# Mutating a nanobody against a Paraburkholderia cupin

The target was a cupin domain-containing protein from Paraburkholderia, possibly a single domain of it. The binding site spanned several strands and neighbouring loops. All structures and outcomes here were computational predictions, with no assay behind them.

Target sequence: MQLLSMTPRIFKSPQPADFSAFSPVPQPVGQPVTQTRSTSESVPAPGMQVGIWEATPGVWHRQVTKREYSYFIEGHCFFTPYDGEPIEIKAGDSVFFPENSLGIWDIREVTRKAYLIMD

Starting nanobody: EVQLVESGGGLVEAGGSLRLSCVASGLTNSNATLAWFRQVPGQEREFVSHIQLRDGSTYYADSVKGRFTISRDNAKNAMYLQMNELKPDDTAVYYCAAIVPVDDDGYYDDVYIFWGQGTQVTVSS

Predicted complex (target, then binder):
């Protein structure tokens, strides 16, 4: 019997091939139409997901269903909760999204974030 | 396919009440949100209220807090907006909406928004 020592898992800076293909957001608000792509990594913890997400400029509606911590690596964007004030986000900022946050993304410059989703 | 049918709009004097109904069919995602928006001609749609299906949490725009109440009847697949103490500024077309997360193995939550056709509410002074 062994107590498994879980080896730390490094996620190297992603190369283009590590991402999904860019996909347009499902219902853009006007132009330009945001394209998004992400990496996806399983971690050995139920209900947790990590990855890198990237979005091109544009506006669309978003629901953050599960609690999320995100560190913004590059870019400039706003998240506006429907019942709140715009939150301006720049490279170097971190955001905690409570479960079921609902609002509008407005991506001003190509934006990239590292995220942790916690169920 | 998600379909939304609103009813209950009409003409009412200031200070009066109306109850809007929205029957939602085809909605299978338990992480979805049902919402009311309203629109005055020449303006963008304005958030009014929403109710989250997973836990029943409710949220309101500041302009309607204390006067409007959103609720859901799961047995009828219906959502309601009870509007009390109506003001002329509440005059608008009211839209029922279903805000449905895109399921793509669970990373991030883009949504599809499905809209009803709207119901007119007119508040006279």
């Amino acid at each position: 019997m062994q107590l498994l020592s879980m080896t730390p898992r490094i996620f190297k800076s992603p190369q283009p091939a590590d991402f999904s293909a860019f996909s347009p957001v499902p219902q853009p608000v006007g132009q330009p139409v945001t394209q998004t792509r992400s990496t996806s990594e399983s971690v050995p913890a139920p209900g947790m997901q990590v990855g890198i997400w990237e979005a091109t400029p544009g506006v669309w509606h978003r629901q953050v269903t599960k609690r999320e911590y995100s560190y913004f690596i590059e870019g400039h964007c706003f998240f506006t909760p429907y019942d709140g004030e715009p939150i301006e986000i720049k490279a170097g900022d971190s955001v905690f999204f409570p479960e079921n946050s609902l609002g509008i993304w407005d991506i001003r410059e190509v934006t990239r974030k590292a995220y942790l989703i916690m169920d | 396919e998600v379909q939304l049918v609103e009813s209950g709009g009409g003409l009412v004097e200031a200070g009066g009440s109306l109850r809007l109904s929205c029957v939602a069919s085809g909605l299978t995602n338990s992480n979805a949100t049902l919402a009311w928006f309203r629109q005055v001609p020449g303006q963008e749609r304005e958030f009014v209220s929403h109710i989250q299906l997973r836990d029943g949490s409710t949220y309101y725009a500041d302009s309607v807090k204390g006067r409007f109440t959103i609720s859901r009847d799961n047995a009828k697949n219906a959502m309601y907006l009870q509007m009390n103490e109506l003001k002329p500024d509440d005059t608008a077309v009211y839209y029922c909406a279903a805000i449905v997360p895109v399921d793509d193995d669970g990373y991030y939550d883009d949504v599809y928004i499905f809209w009803g056709q709207g119901t007119q509410v007119t508040v006279s002074s």

Residues are numbered sequentially along each chain, without an antibody scheme. The nanobody's CDR3 lay along target Pro26, Gln27 and the Trp60–Gln63 strand, while its framework Phe37 and Phe47 rested on target Tyr82. Every mutation was in the nanobody, and each variant was built on and compared with the reference, the best design up to then.

## 1. Y112W and I113L

In CDR3, Tyr112 packed against target Pro26, while Ile113 lay on target His61 and hydrogen-bonded through its backbone to target Gln27. The variant came out far behind in the prediction, with no reliable binding pose. This stretch may be sensitive to side-chain shape, though either mutation could have been responsible.

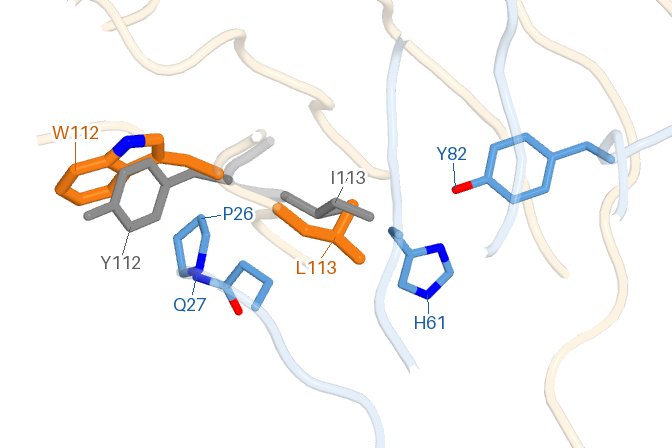
Y112W and I113L near target Pro26, Gln27, His61 and Tyr82, with old side chains gray, new ones orange and target residues blue. These views use one predicted model apiece and draw its polar contacts as dashes; the discussion ignores those that don't recur across predictions.

## 2. P101Y and G106E

Pro101 in CDR3 only grazed target Gln63 and Thr65, as Gly106 did target Gln49. The modelled interface deteriorated sharply, and the nanobody could not be placed with confidence. Proline and glycine often set a loop's shape, which may have mattered more than their contacts.

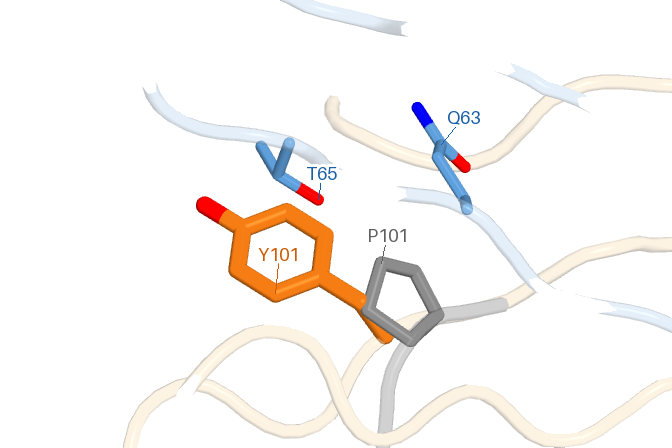
P101Y beside target Gln63 and Thr65.

## 3. D110A and I113K

Asp110 rested on target Pro26 and hydrogen-bonded to target Trp60; Ile113 lay against target His61. The pair was predicted to diminish binding greatly, leaving no dependable pose. Losing the hydrogen bond or putting a charge at a packing position could each have contributed.

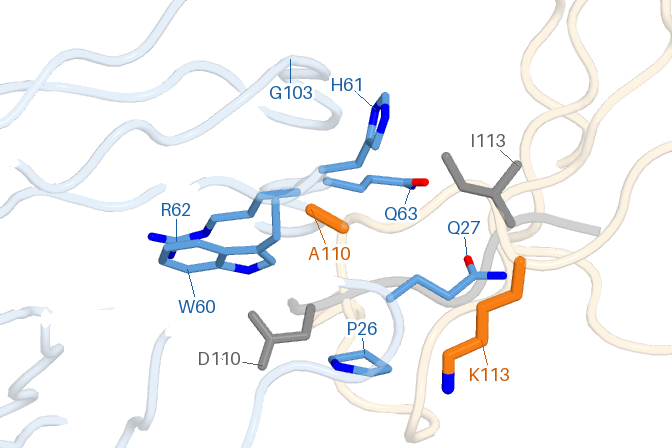
D110A and I113K laid onto the earlier pose, near target Pro26, Gln27 and Trp60–Gln63.

## 4. D109I and V111Y

Asp109 paired backbone to backbone with target Gln63, and Val111 packed along target His61, Arg62 and Gln63. The modelled interaction got much weaker, and no convincing complex formed. Tyrosine may have been too large for valine's place, although the loss of aspartate could also have counted.

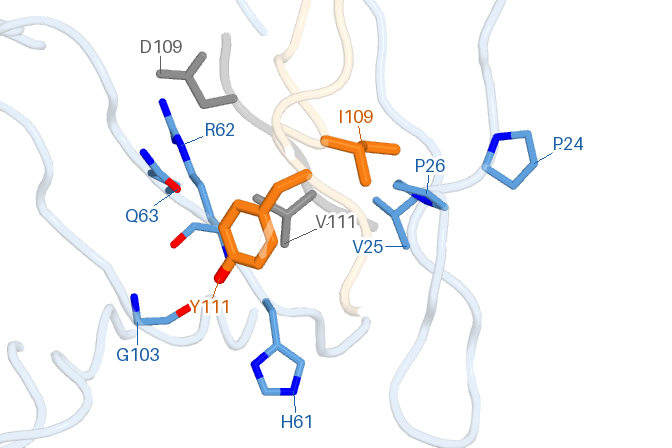
D109I and V111Y laid onto the earlier pose, near target Pro26 and His61–Gln63.

## 5. Y107H and Y108D

Tyr107 brushed target Ser38, Gln49, Tyr115 and Ile117, while Tyr108 had no consistent contact. The prediction was essentially unchanged, so the reference stayed. His107 packed on target Tyr115, Asp108 skimmed target Gln63, and the nanobody's Asp110 gained a salt bridge to target Arg62. Neither tyrosine seemed essential in this pose.

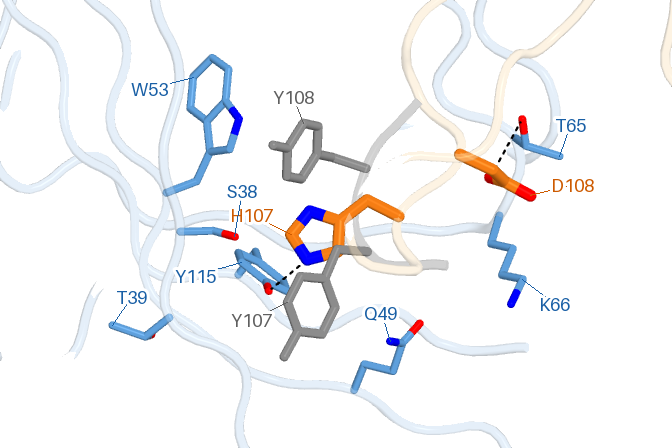
Y107H and Y108D near target Ser38, Gln49, Thr65 and Tyr115.

## 6. Y59K and Y108G

Tyr59 in CDR2 made only glancing contact with target Asp83, and Tyr108 had no settled partner. This variant came out ahead in the prediction and became the reference. Lys59 packed against target Asp83 and formed a salt bridge with it, and the nanobody's Asp110 paired with target Arg62. Charge complementarity was a plausible reason, but Gly108, despite making no lasting contact, may have let CDR3 settle differently.

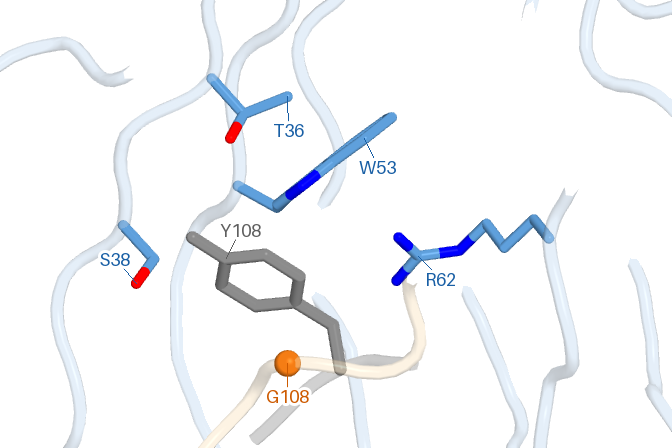
Y108G near target Thr36, Ser38, Trp53 and Arg62.

## 7. Q52S and Y112E

Gln52 in CDR2 packed on and hydrogen-bonded to target Asn100, and Tyr112 covered target Pro26. Together the mutations were expected to hurt. Ser52 lost hold of the target and Glu112 merely brushed target Gln27, although the nanobody's Ile113 gained packing there. Serine was probably too short, and glutamate a poor substitute for a ring against proline.

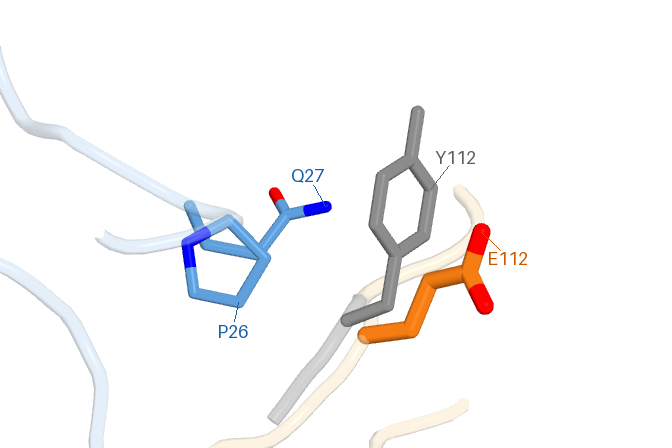
Y112E beside target Pro26 and Gln27.

## 8. N31Y and Y107W

In the current reference, Asn31 in CDR1 scarcely reached target Gln63. Tyr107 now packed on target Trp53, Tyr115 and Ile117, and also lay against and hydrogen-bonded to target Arg62, Glu68 and Lys113. The modelled interface improved, and both mutations were carried forward.

Tyr31 packed on target Thr65 and made a backbone hydrogen bond to target Gln63. Trp107 occupied a different patch, formed by target Gly47, Met48, Gln49, Lys66, Ile117 and Asp119. Its broad ring may have suited that surface, though the credit could not be divided between the mutations.

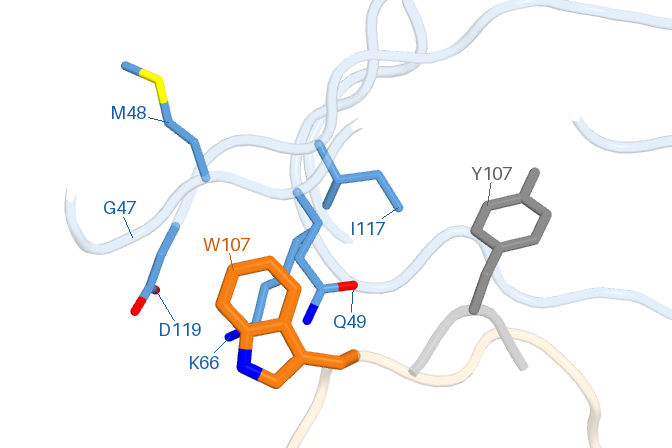
Y107W, with the old binder laid onto the new pose, among target Gly47–Gln49, Lys66, Ile117 and Asp119.

## 9. P101E and I113L

Pro101 still lightly touched target Gln63 and Thr65, and Ile113 still met target Gln27 and His61. Predicted binding fell steeply, with no trustworthy pose. Both Pro101 replacements and both uses of I113L had now ended this way, but always with a second mutation, so the cause remained open.

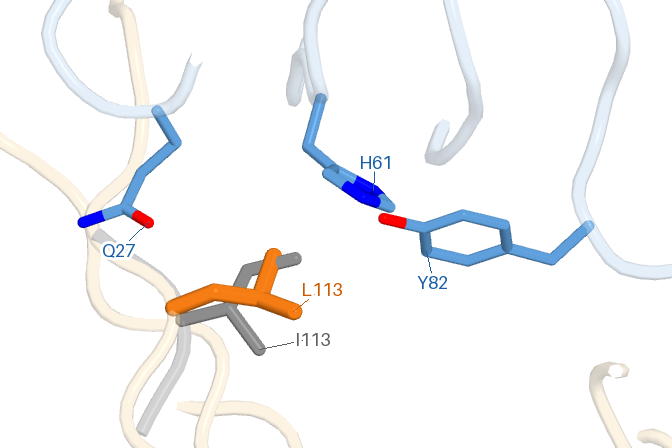
I113L beside target Gln27, His61 and Tyr82.

## 10. D109L and I113V

By now Asp109 packed along target Arg62–Val64, formed a salt bridge with Arg62 and hydrogen-bonded to the backbones of Gln63 and Thr65, albeit near the like-charged Glu68. Ile113 retained target Gln27 and His61. The modelled interaction got weaker. Val113 preserved isoleucine's contacts, whereas Leu109 kept only packing on target Arg62, and the nanobody's Gly108 lost a backbone bond to target Thr65. The lost polar network seemed the likelier cause.

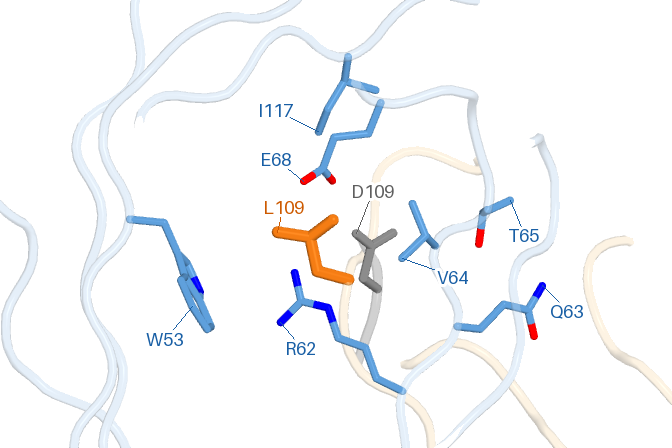
D109L near target Trp53, Arg62–Thr65 and Glu68.

## 11. G106R and I113V

Gly106 skimmed target Thr65 and Lys66, while Ile113 sat on target His61. The variant came out behind in the prediction. Val113 again kept the contacts, and Arg106 only grazed target Gln49. The nanobody's Trp107 left target Lys66, and its Gly108 and Asp109 lost hydrogen bonds to target Thr65, suggesting that replacing glycine disturbed the loop.

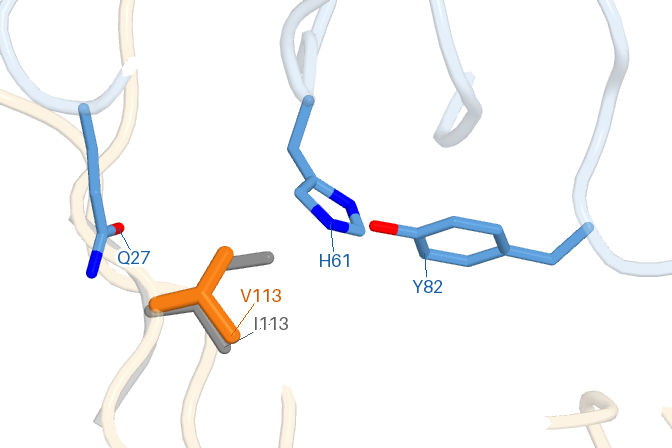
I113V beside target Gln27, His61 and Tyr82.

## 12. H50Y and I99N

His50 in CDR2 packed on target Leu102, and Ile99 in CDR3 on both Leu102 and Tyr82. These mutations were expected to hurt severely, and no credible pose emerged. Asparagine probably suited this hydrophobic patch poorly, and the larger tyrosine may have crowded it.

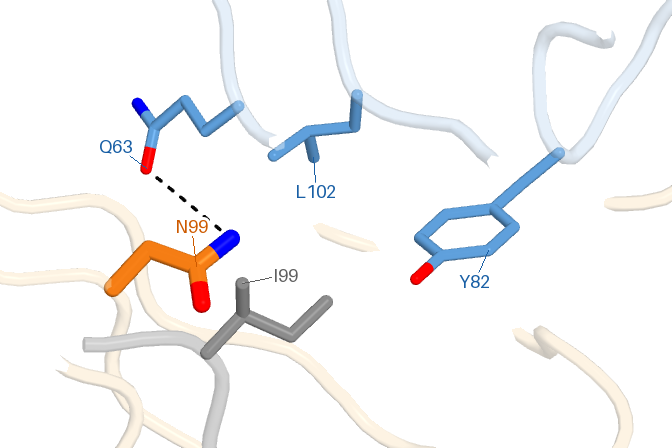
I99N near target Gln63, Tyr82 and Leu102.

## 13. G106W and D109Q

Gly106 lay lightly against target Thr65 and Lys66, and Asp109 held its network around target Arg62. The modelled interface deteriorated. Trp106 packed on target Gly47, Met48, Lys66 and Ile117, but neighbouring Trp107 lost target Gly47, Met48 and Asp119, as though the rings competed for one patch. Neutral Gln109 kept only the backbone pairing with target Gln63.

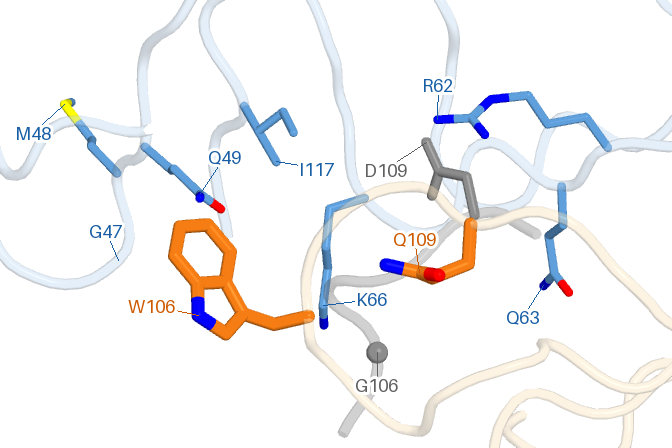
G106W and D109Q near target Gly47–Gln49, Arg62, Gln63, Lys66 and Ile117.

## 14. R54P and G106R

Arg54 in CDR2 formed a salt bridge with target Glu99, and Gly106 sat at the edge of target Thr65 and Lys66. The pair was predicted to diminish binding. Pro54 only brushed target Asn100, and Arg106 target Thr65, while the nanobody's His50 and Gln52 lost packing on target Leu102 and Asn100, respectively. The missing salt bridge and a shifted CDR2 may have contributed, as may the loss of glycine.

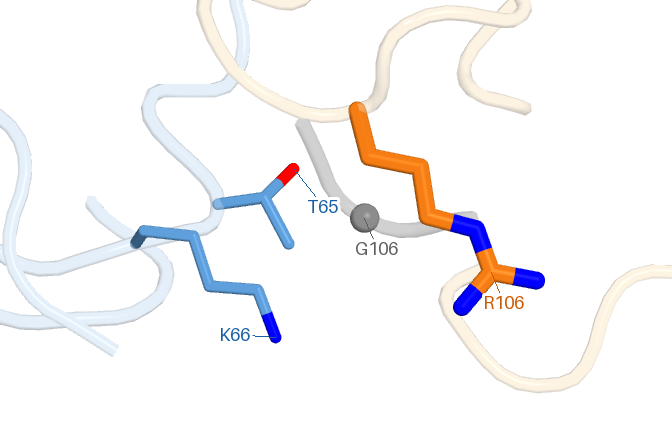
G106R beside target Thr65 and Lys66.

## 15. W107T and D109T

Trp107 covered the patch around target Gln49, Lys66 and Ile117, and Asp109 paired with target Arg62. With both replaced, the modelled interaction weakened. Thr107 hardly reached the patch, and Thr109 retained just the backbone bond to target Gln63. Threonine apparently supplied neither the bulk nor the charge these positions needed.

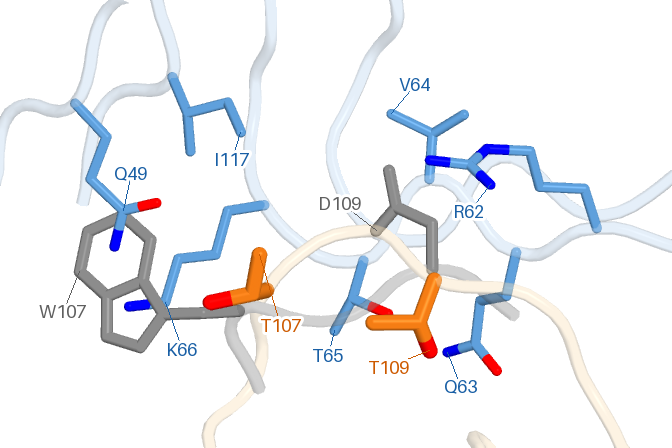
W107T and D109T near target Gln49, Arg62–Lys66 and Ile117.

## 16. L53V and D110G

Leu53 in CDR2 had no persistent target contact; Asp110 packed on target Pro26 and formed a salt bridge with target Arg62. The mutations were predicted to boost binding, making this the new reference.

Val53 stayed out of contact, and Gly110 only skimmed the target. Elsewhere, hydrogen bonds appeared from nanobody Thr33 to target Gln63, from the Asp105 backbone to target Lys66, and from Asp109 to target Thr36, while His50, Gln52 and Trp107 gave up some contacts. Glycine may have let CDR3 reseat, a freedom the alanine in variant 3 would not have offered, but neither mutation was tested alone.

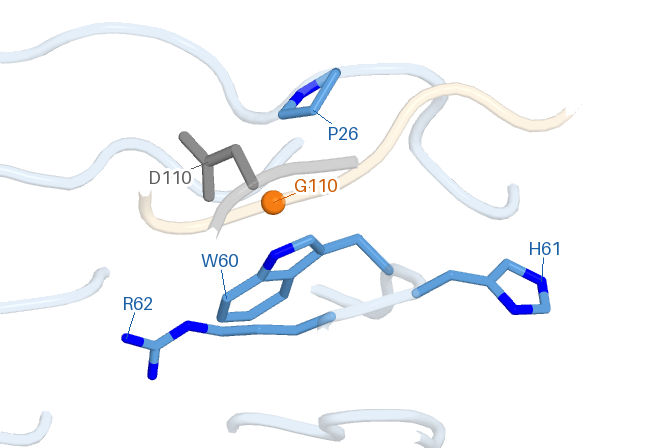
D110G beside target Pro26 and Trp60–Arg62.

## 17. T33R and D105S

Thr33 in CDR1 hydrogen-bonded to target Gln63 and packed on target Leu102; Asp105 in CDR3 bonded through its backbone to target Lys66. The variant came out far behind in the prediction. Arg33 kept threonine's contacts and added packing and a hydrogen bond at target Asn100, while Ser105 drifted to the margin of target Lys66. The contacts did not explain so large a loss.

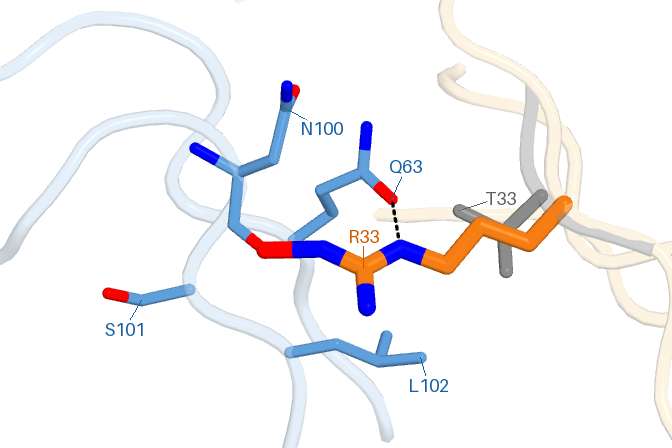
T33R near target Gln63 and Asn100–Leu102.

## What this target wants from a binder

The best design was variant 16, carrying N31Y, L53V, Y59K, Y107W, Y108G and D110G. It came out far ahead of the start in the prediction, with a moderately confident interface.

Final nanobody: EVQLVESGGGLVEAGGSLRLSCVASGLTNSYATLAWFRQVPGQEREFVSHIQVRDGSTKYADSVKGRFTISRDNAKNAMYLQMNELKPDDTAVYYCAAIVPVDDDGWGDGVYIFWGQGTQVTVSS

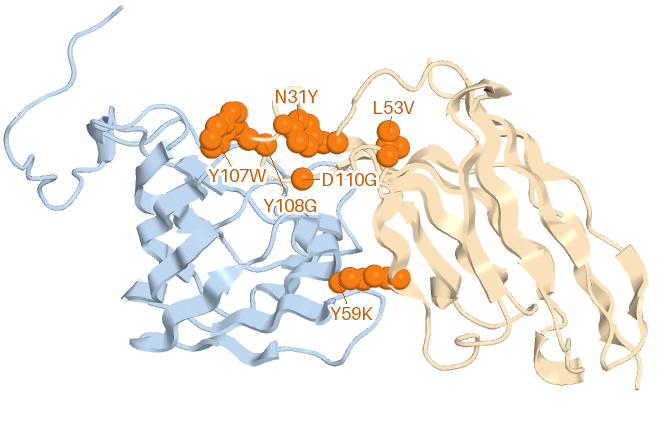
The final complex, with the target pale blue, the nanobody pale orange and side chains that differ from the start as orange spheres.

The predictions favored hydrophobic packing from nanobody Phe37, Phe47 and Ile99 on target Tyr82, and from Ile99 and compact Thr33 on target Leu102. Nanobody Val102, Val111, Tyr112 and Ile113 covered the surface around target Pro26 and His61. Aromatic rings suited position 31, against target Thr65, and position 107, against target Gln49, Lys66 and Ile117.

Among polar contacts, the predictions favored a positive charge at 59 for target Asp83, a negative one at 109 for target Arg62, and glutamine at 52 to reach target Asn100. Glycines at 106, 108 and 110 appeared to suit CDR3.

Large side chains at 106, neutral ones at 109, a polar one at 99, and replacements of Thr33, Arg54, Pro101, Val111, Tyr112 or Ile113 all accompanied weaker predicted binding. They looked best avoided, with the caveat that every mutation came with a partner.